# Nanobody mutations against sulfopyruvate decarboxylase subunit alpha

The target was sulfopyruvate decarboxylase subunit alpha from *Methanococcus maripaludis*.

Target sequence: MNASEAVYKAILDSGVDFVTSVPCANLKTVLNYLNDDKDIQHIPVTREEEGIGVCTGAYLGGRKTALLMQNSGLGNSINAIGSLVKVYKIPILIIISHRGDLKEKISAQIPMGQWTKKLLETVEIPYFSPKTPDEAYKLIKDASELSINMEYPVAILLDALYWEHDK

Starting nanobody, numbered sequentially along its chain: EVKLVESGGGLVQPGGSLRLSCAASGFLFSVYEMGWYRQTPGKQRDLVADISFDDSTNYGDSVKGRFTISRDNTKNTVYLQMNSLKPEDTAVYYCARLLFSSYTSKIYWGQGTQVTVSS

Co-folded model of the target and the binder:
């Protein structure tokens, strides 16, 4: 399996049936797979904080949820994570394309890239950073289960080196 | 939409051979387990063979050594080579897309193709 296939397969095998997203370049192929899958409801949103809110409603309606986003979306999601998700104990599998780290060429991406892990730690979201498709497949499934058992989000960080396995 | 279209069924004499094909579309074929099942009137569908995304295979006891399942991810096609056919192999053969894990269990069925083994 390549990088995008592994992410999609892990979502399938986790029993996730509801996905929100904000598109980005590295997620494009995964989002195309989700759009073509009639057994998964995929709701693109304008801002990542909306994805948090929609996943919350879907979870309360009995769905198993994931949010797919770029790491910059954490900045607009902090209040929703605190005031909604933590207070009401909402599990969400969060899959993050992590820009602004090793190999980043765009200077405007670097601050959020350096802050991503610190922000996750601040909001108490456990995170894992698989390096290969096989690791991502296993860790995404485990993160989905951990999120349910914790009653809180768990994040998977997929950096530029990870996405090189789509080649 | 998911589509599974079987072909290659027909009438064959005992000891003969057939090759079934299943053309798949509407999903990411390369990550799914695929299978062949068969059904005789009044009975449940029985596993004939399955093949995982990594090409691992599994066979029903009555067909081991005579039948071979394979897949071609470039053509989105799964095959069943049936050799040394017996009258007991007479059934409707179904292609299936399988999604089995600790968290989900789903089967999508094709429409089936008749295989008849008789003199």
């Amino acid at each position: 399996m390549n990088a995008s296939e592994a992410v999609y397969k892990a979502i399938l095998d986790s029993g996730v049936d509801f996905v929100t997203s904000v598109p980005c370049a590295n997620l494009k192929t995964v989002l195309n797979y989700l759009n073509d899958d009639k057994d998964i409801q995929h709701i693109p949103v304008t801002r990542e904080e909306e994805g948090i809110g929609v996943c919350t409603g879907a979870y309360l309606g009995g769905r198993k949820t994931a949010l797919l986003m770029q790491n910059s979306g954490l900045g607009n999601s902090i209040n929703a994570i605190g005031s909604l998700v933590k207070v009401y104990k909402i599990p969400i599998l969060i899959i993050i394309s992590h820009r602004g780290d090793l190999k980043e060429k765009i200077s405007a991406q670097i601050p959020m890239g350096q802050w991503t892990k610190k922000l996750l730690e601040t909001v108490e979201i456990p995170y894992f950073s698989p390096k290969t498709p096989d690791e991502a497949y296993k860790l995404i499934k485990d993160a989905s289960e951990l999120s349910i058992n914790m009653e809180y989000p768990v994040a998977i960080l997929l950096d530029a080196l990870y996405w090189e396995h789509d080649k | 939409e998911v589509k599974l279209v079987e072909s290659g069924g027909g009438l064959v004499q005992p000891g003969g051979s057939l090759r079934l094909s299943c053309a798949a579309s509407g999903f990411l074929f390369s990550v799914y387990e695929m299978g062949w099942y068969r059904q005789t009137p009044g009975k449940q569908r029985d596993l004939v063979a399955d093949i995982s995304f990594d090409d691992s295979t599994n066979y029903g006891d009555s067909v081991k050594g005579r039948f071979t399942i394979s897949r071609d991810n470039t053509k989105n096609t799964v095959y069943l080579q049936m050799n040394s056919l017996k009258p007991e192999d007479t059934a409707v053969y179904y292609c299936a897309r399988l999604l089995f894990s600790s968290y989900t269990s789903k089967i999508y069925w094709g429409q089936g193709t008749q295989v008849t083994v008789s003199s």

All structures and binding outcomes here were predicted by computation, and none came from an assay.

## CDR1 and its neighbouring loops

Candidate 1 combined Leu28→Ile and Val31→Trp in CDR1 with Tyr103→Arg in CDR3. Predicted binding was far weaker than for the starting design, which remained the baseline. Binder Leu28 had rested against target Tyr8 and Tyr33, and binder Val31 against the helix bearing target Glu5, Tyr8 and Lys9. Binder Tyr103 had hydrogen-bonded to target Glu145. The mutant had no reliable pose, and no single mutation could be blamed.

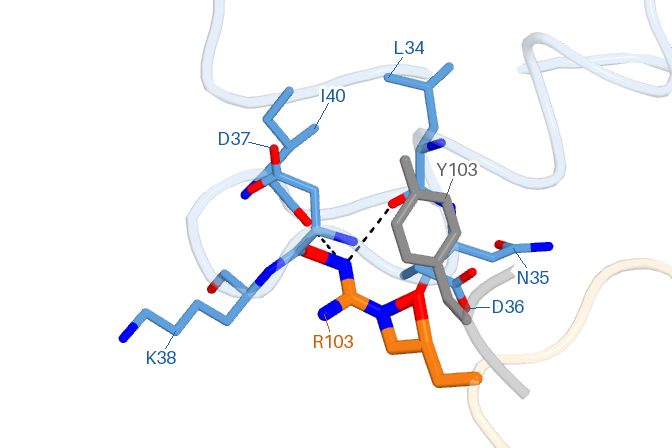
Tyr103→Arg near target Asp36, Asp37 and Lys38, with the old binder overlaid on the new pose, the old side chain gray, the new one orange and target residues blue. In every panel, a dashed line is a polar contact in that particular model; the description keeps to bonds found in a majority of the models.

Candidate 2 carried Leu28→Tyr alone, and the modelled interface deteriorated sharply. The binder could no longer be placed with confidence. A rigid aromatic ring may have fitted poorly where leucine had met the two target tyrosines.

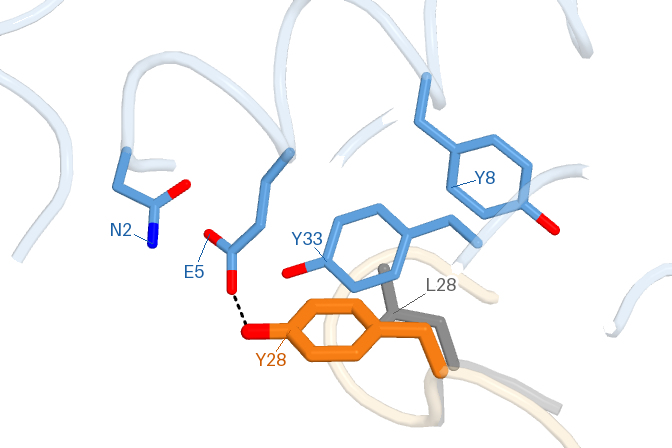
Leu28→Tyr beside target Glu5, Tyr8 and Tyr33.

Candidate 3 joined Leu28→Pro and Tyr103→Thr to the CDR2 mutations Phe53→Tyr and Asp55→Gly. Predicted affinity was lower. Contacting side chains had changed in all three loops, including binder Phe53, which had lain against target Met1 and Lys9. An uncertain pose left the cause unresolved.

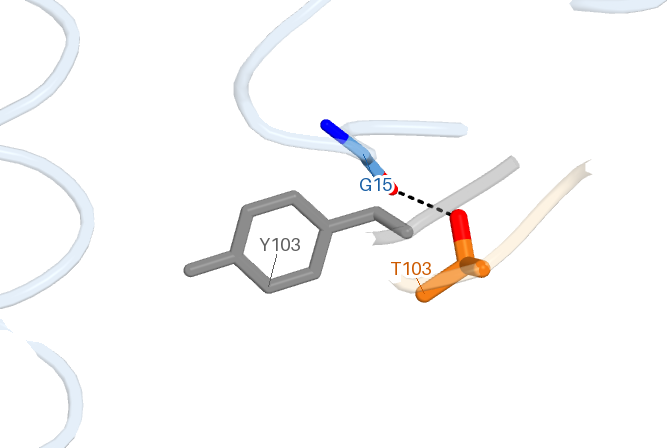
Tyr103→Thr near target Gly15, with the old binder overlaid on the new pose.

With Gly26→Tyr and Val31→Met in CDR1 and Arg97→Asn and Leu99→Asn in CDR3, candidate 4 had much weaker predicted binding. No dependable pose emerged. Neutral, polar asparagine could not reproduce the salt bridge from binder Arg97 to target Asp39, and seemed a poor substitute for binder Leu99 against hydrophobic target Leu12. The CDR1 mutations may also have contributed.

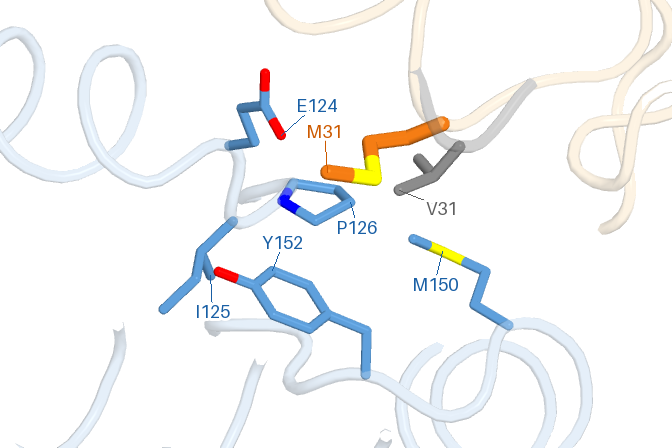
Val31→Met in an overlay near target Ile125, Pro126 and Tyr152.

Candidate 5 comprised Gly26→Tyr, Leu28→Ile and Arg97→Asn, and the modelled interface deteriorated. It again removed the charge facing target Asp39, while adding a large ring where glycine had only grazed target Asp36. Its placement was too doubtful to explain the loss.

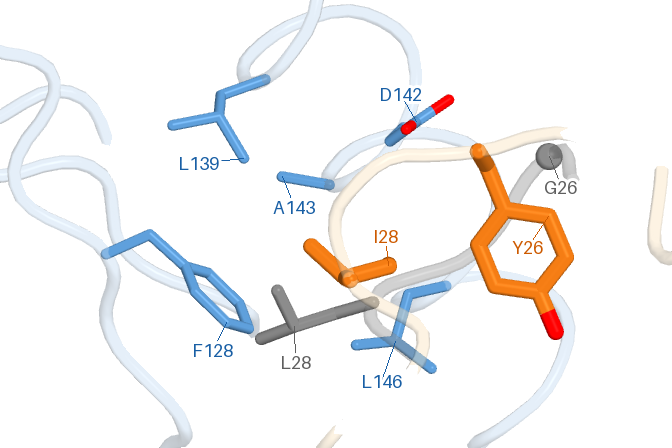
Leu28→Ile and Gly26→Tyr in an overlay near target Phe128, Leu139 and Leu146.

## Around the target's first helix

Candidate 6 isolated Phe53→Tyr. Predicted affinity was slightly higher, and this became the baseline. Tyrosine kept an aromatic face against target Met1 and Lys9. Its hydroxyl gained no hydrogen bond to the target, so the contacts did not explain the small benefit.

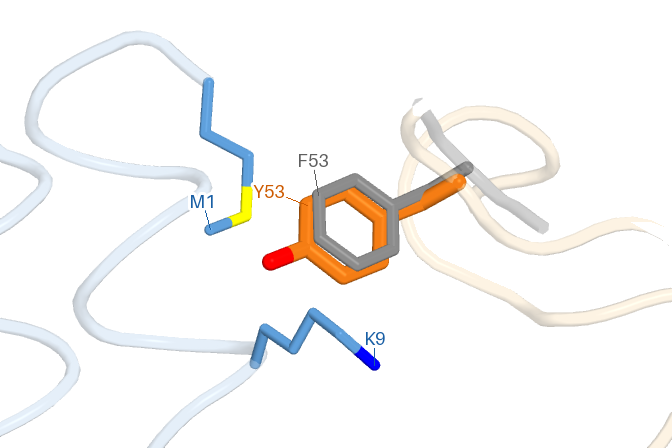
Phe53→Tyr beside target Met1 and Lys9.

Candidate 7 added Leu28→Lys, Ser56→Ile in CDR2 and Ser102→Thr in CDR3 to that baseline. Predicted binding became far weaker. Neither serine had made a steady target contact, whereas lysine brought a charge to the position facing target Tyr8 and Tyr33. No trustworthy pose formed, and the three effects could not be separated.

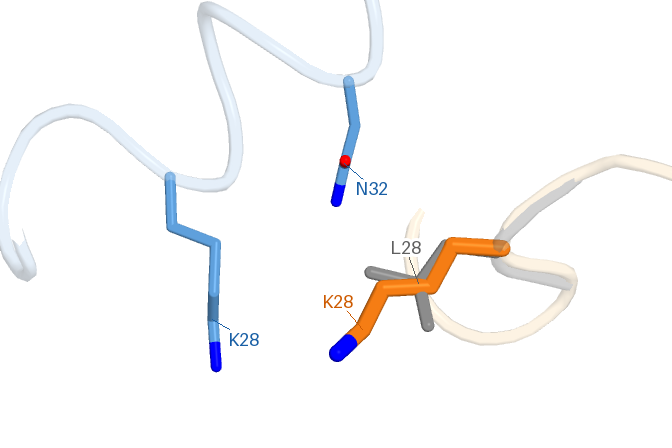
Binder Leu28→Lys in an overlay near the target's own Lys28 and Asn32.

Leu28→Met, the only mutation in candidate 8, gave much lower predicted affinity. The pose was uncertain even though the side chain stayed hydrophobic. This suggested that hydrophobicity alone was insufficient beside target Tyr8 and Tyr33.

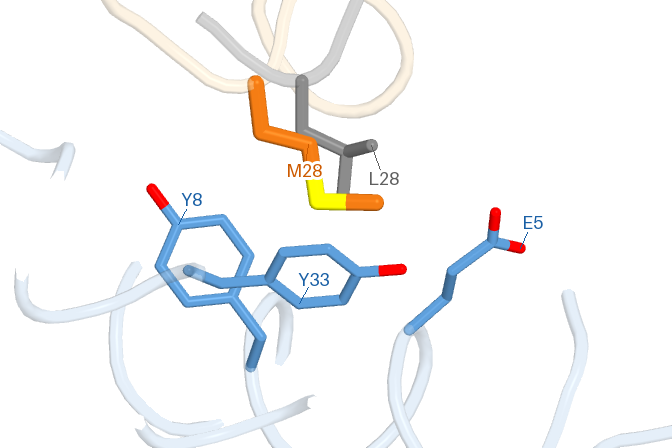
Leu28→Met with target Glu5, Tyr8 and Tyr33.

Candidate 9 combined Val31→Leu with Leu99→Val and Ser101→His in CDR3. Predicted binding was essentially unchanged, and the baseline stayed. Binder Leu31 kept the backbone hydrogen bond to target Lys9 but traded packing against that residue for target Met1. Binder Val99 still reached target Leu12, while binder His101 lay against target Gly15 in place of serine's hydrogen bond to target Asp13. Elsewhere, binder Tyr32 gained a hydrogen bond to target Tyr8 and binder Ser30 lost one to target Glu5. Gains and losses appeared to cancel.

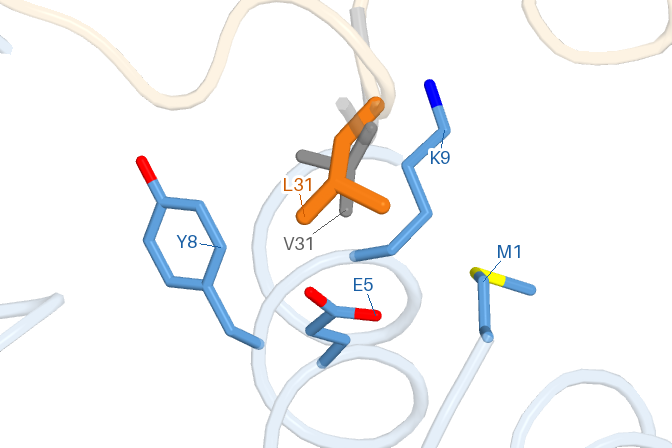
Val31→Leu among target Met1, Glu5, Tyr8 and Lys9.

In candidate 10, Val31→Tyr alone made the modelled interface deteriorate severely. No convincing pose remained. Valine had sat close enough to the target helix for its backbone to bond with target Lys9, so a bulky ring probably lacked room. That reading also fitted the tolerated leucine and the earlier losses in combinations containing tryptophan or methionine.

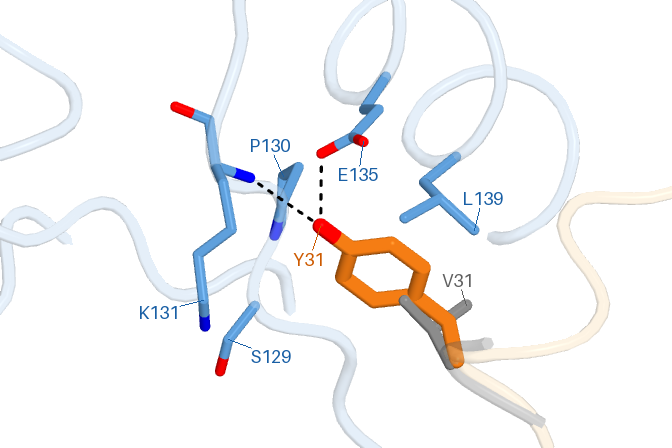
Val31→Tyr in an overlay near target Pro130, Lys131 and Glu135.

## CDR3 and the target's acidic residues

Candidate 11 brought together Glu33→Asp in CDR1 and Ser102→Thr, Tyr103→Val and Thr104→Gly in CDR3. The modelled interface improved slightly, and all four entered the baseline. Unlike the serine before it, binder Thr102 engaged the target, bonding backbone to backbone with Asp13 and forming hydrogen bonds to the Ser14 backbone, Lys64 and Glu145. A hydroxyl can both donate and accept hydrogen bonds, which plausibly suited this patch of mixed charge.

Binder Val103 settled against target Gly15, giving up tyrosine's contacts with target Ser14 and Glu145, and binder Ser101 lost its hydrogen bond to target Asp13. These trades may have kept the gain small. Binder Asp33 only brushed target Lys9, and binder Gly104 had no lasting contact.

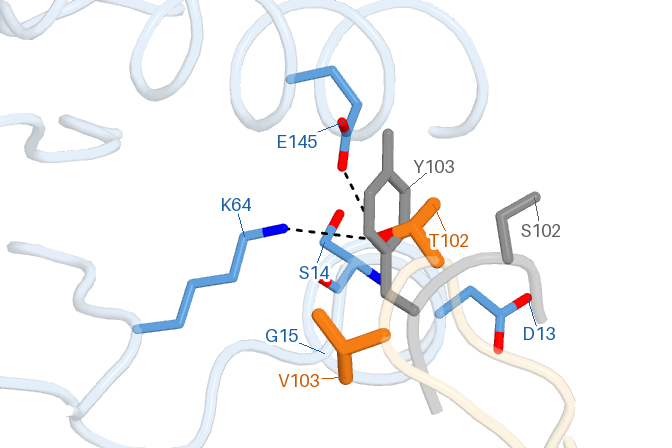
Tyr103→Val and Ser102→Thr with target Asp13, Ser14, Gly15, Lys64 and Glu145.

Candidate 12 carried Leu28→Lys with Phe100→Arg and Ser105→Thr in CDR3. Predicted binding was stronger, making this the new baseline. Binder Lys28 preserved the packing against target Tyr8 and Tyr33, adding a salt bridge to target Glu5 and a hydrogen bond to target Tyr33. Its hydrocarbon stem and charged tip seemed suited to aromatic rings beside an acid, although candidate 7 had fared differently with the same lysine in another combination.

Binder Arg100 scarcely reached target Asp13, and binder Thr105 made no steady contact. Binder Tyr32 gained a hydrogen bond to target Asp37, and binder Lys106 a salt bridge to target Asp39. Credit belonged to the mutations as a set.

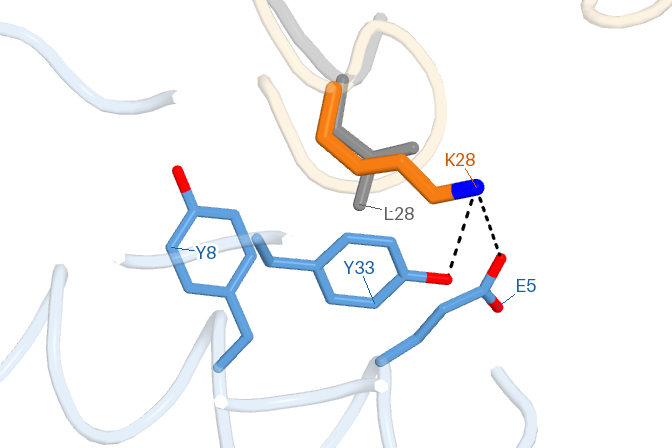
Leu28→Lys with target Glu5, Tyr8 and Tyr33.

## Polar positions across the three loops

Lys28→Pro, Tyr32→Phe and Arg100→Ser gave candidate 13 lower predicted affinity. Proline retained the packing but not lysine's salt bridge or hydrogen bond, and phenylalanine lacked the hydroxyl to bond with target Asp37. The pose shifted, costing binder Ser30 its bond to target Glu5 and binder Val31 its packing against target Glu5 and Tyr8. New backbone hydrogen bonds, from binder Ser100 to target Asp13 and from the binder's N-terminus to target Asp36, apparently did not compensate.

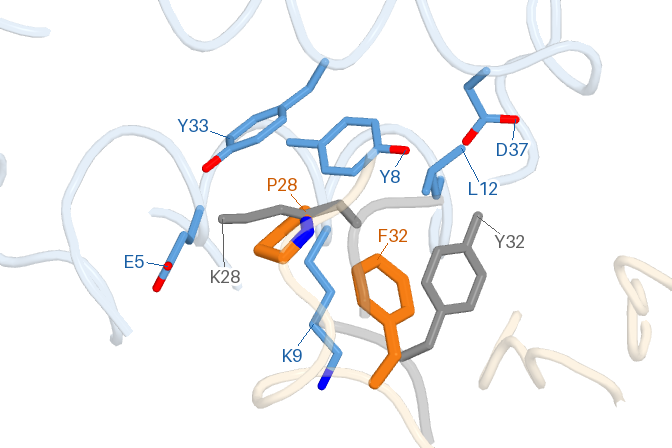
Lys28→Pro and Tyr32→Phe with target Glu5, Tyr8, Leu12, Tyr33 and Asp37.

Candidate 14, with Asp55→Gly alone, left predicted affinity about level and was not kept. Neither residue at this CDR2 position made steady contact with the target. The bond from binder Tyr32 to target Asp37 disappeared, suggesting that it mattered little by itself.

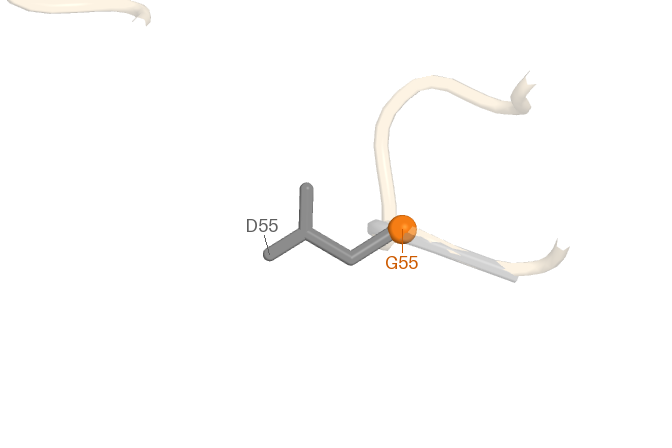
Asp55→Gly, with no target residue near enough to be drawn.

Candidate 15 combined Lys28→Leu, Ser56→Thr, Arg100→His and Val103→Thr. The modelled interface neither improved nor deteriorated appreciably, so the baseline held. Leucine kept the contacts with the target tyrosines but lost lysine's polar bonds, and the other three new residues touched the target faintly at most. Binder Tyr108 gained packing and a hydrogen bond with target Asp39 as binder Lys106 lost its salt bridge there. That gain may have offset the losses, and lysine at position 28 was evidently dispensable in this combination.

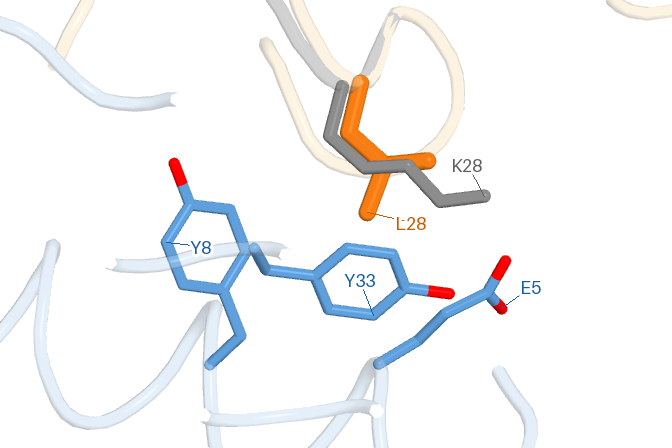
Lys28→Leu beside target Glu5, Tyr8 and Tyr33.

In candidate 16, Ser101→Thr weakened predicted binding. Threonine kept serine's packing against target Asp13 and also reached target Gly15. However, binder Ser30 lost its hydrogen bond to target Glu5, and binder Lys106 its salt bridge to target Asp39. The extra methyl group may have nudged the binder enough to disturb these distant pairings.

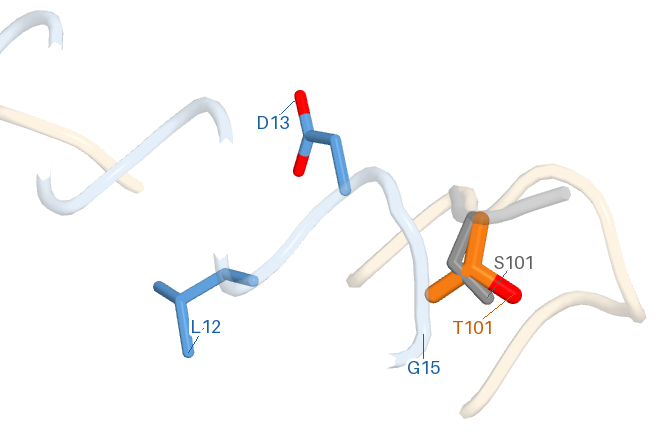
Ser101→Thr with target Leu12, Asp13 and Gly15.

Candidate 17 carried Tyr32→Val, Tyr53→Ala, Leu99→Tyr and Thr102→Tyr. Predicted affinity was far lower. The mutations removed aromatic rings that had lain against target Leu12, Met1 and Lys9, and put rings in place of a packing leucine and the hydrogen-bonding threonine. Lost packing and crowding were both plausible, but there was no reliable pose to distinguish them.

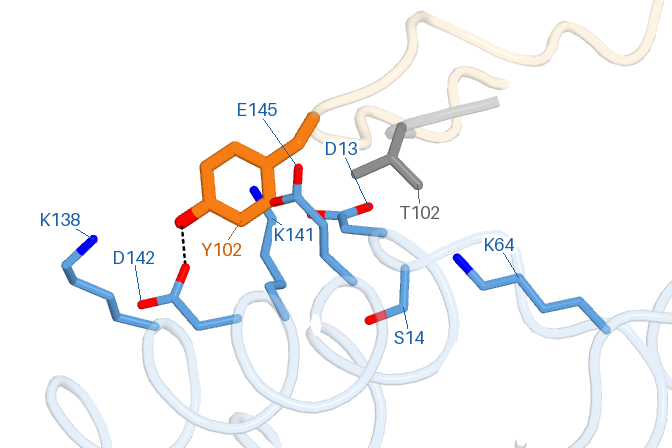
Thr102→Tyr with target Asp13, Ser14, Lys64 and Glu145.

## The whole interface

Candidate 12 was the best design overall, carrying Leu28→Lys, Glu33→Asp, Phe53→Tyr, Phe100→Arg, Ser102→Thr, Tyr103→Val, Thr104→Gly and Ser105→Thr. Its predicted binding was far stronger than that of the starting design, with moderate confidence in the modelled interface.

Final sequence: EVKLVESGGGLVQPGGSLRLSCAASGFKFSVYDMGWYRQTPGKQRDLVADISYDDSTNYGDSVKGRFTISRDNTKNTVYLQMNSLKPEDTAVYYCARLLRSTVGTKIYWGQGTQVTVSS

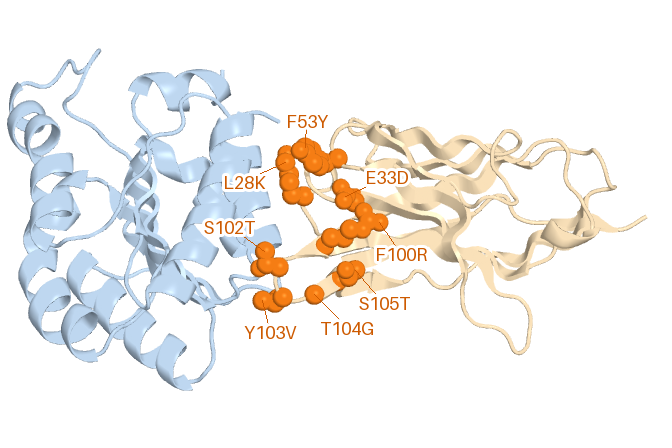
The final complex, with the target pale blue, the binder pale orange and side chains that differ from the start as orange spheres.

Along the target's first helix, the predictions favored a compact aliphatic residue at binder position 31 and tyrosine, narrowly over phenylalanine, at 53. At binder position 28 they favored lysine or leucine against target Tyr8 and Tyr33, with lysine also joining binder Ser30 in bonding to target Glu5. Binder Tyr32 and Leu99 covered target Leu12.

In CDR3, the favored design had serine at 101, threonine at 102 bonding to target Lys64 and Glu145, and valine at 103 against target Gly15. Positive charges at binder positions 97 and 106 faced target Asp39. Of these, only position 101 was tested alone.

The predictions argued against tyrosine or methionine at binder position 28, tyrosine at 31 and threonine at 101, each unfavorable as a single mutation. Proline or isoleucine at 28 and asparagine at 97 were also disfavored, though only in combinations.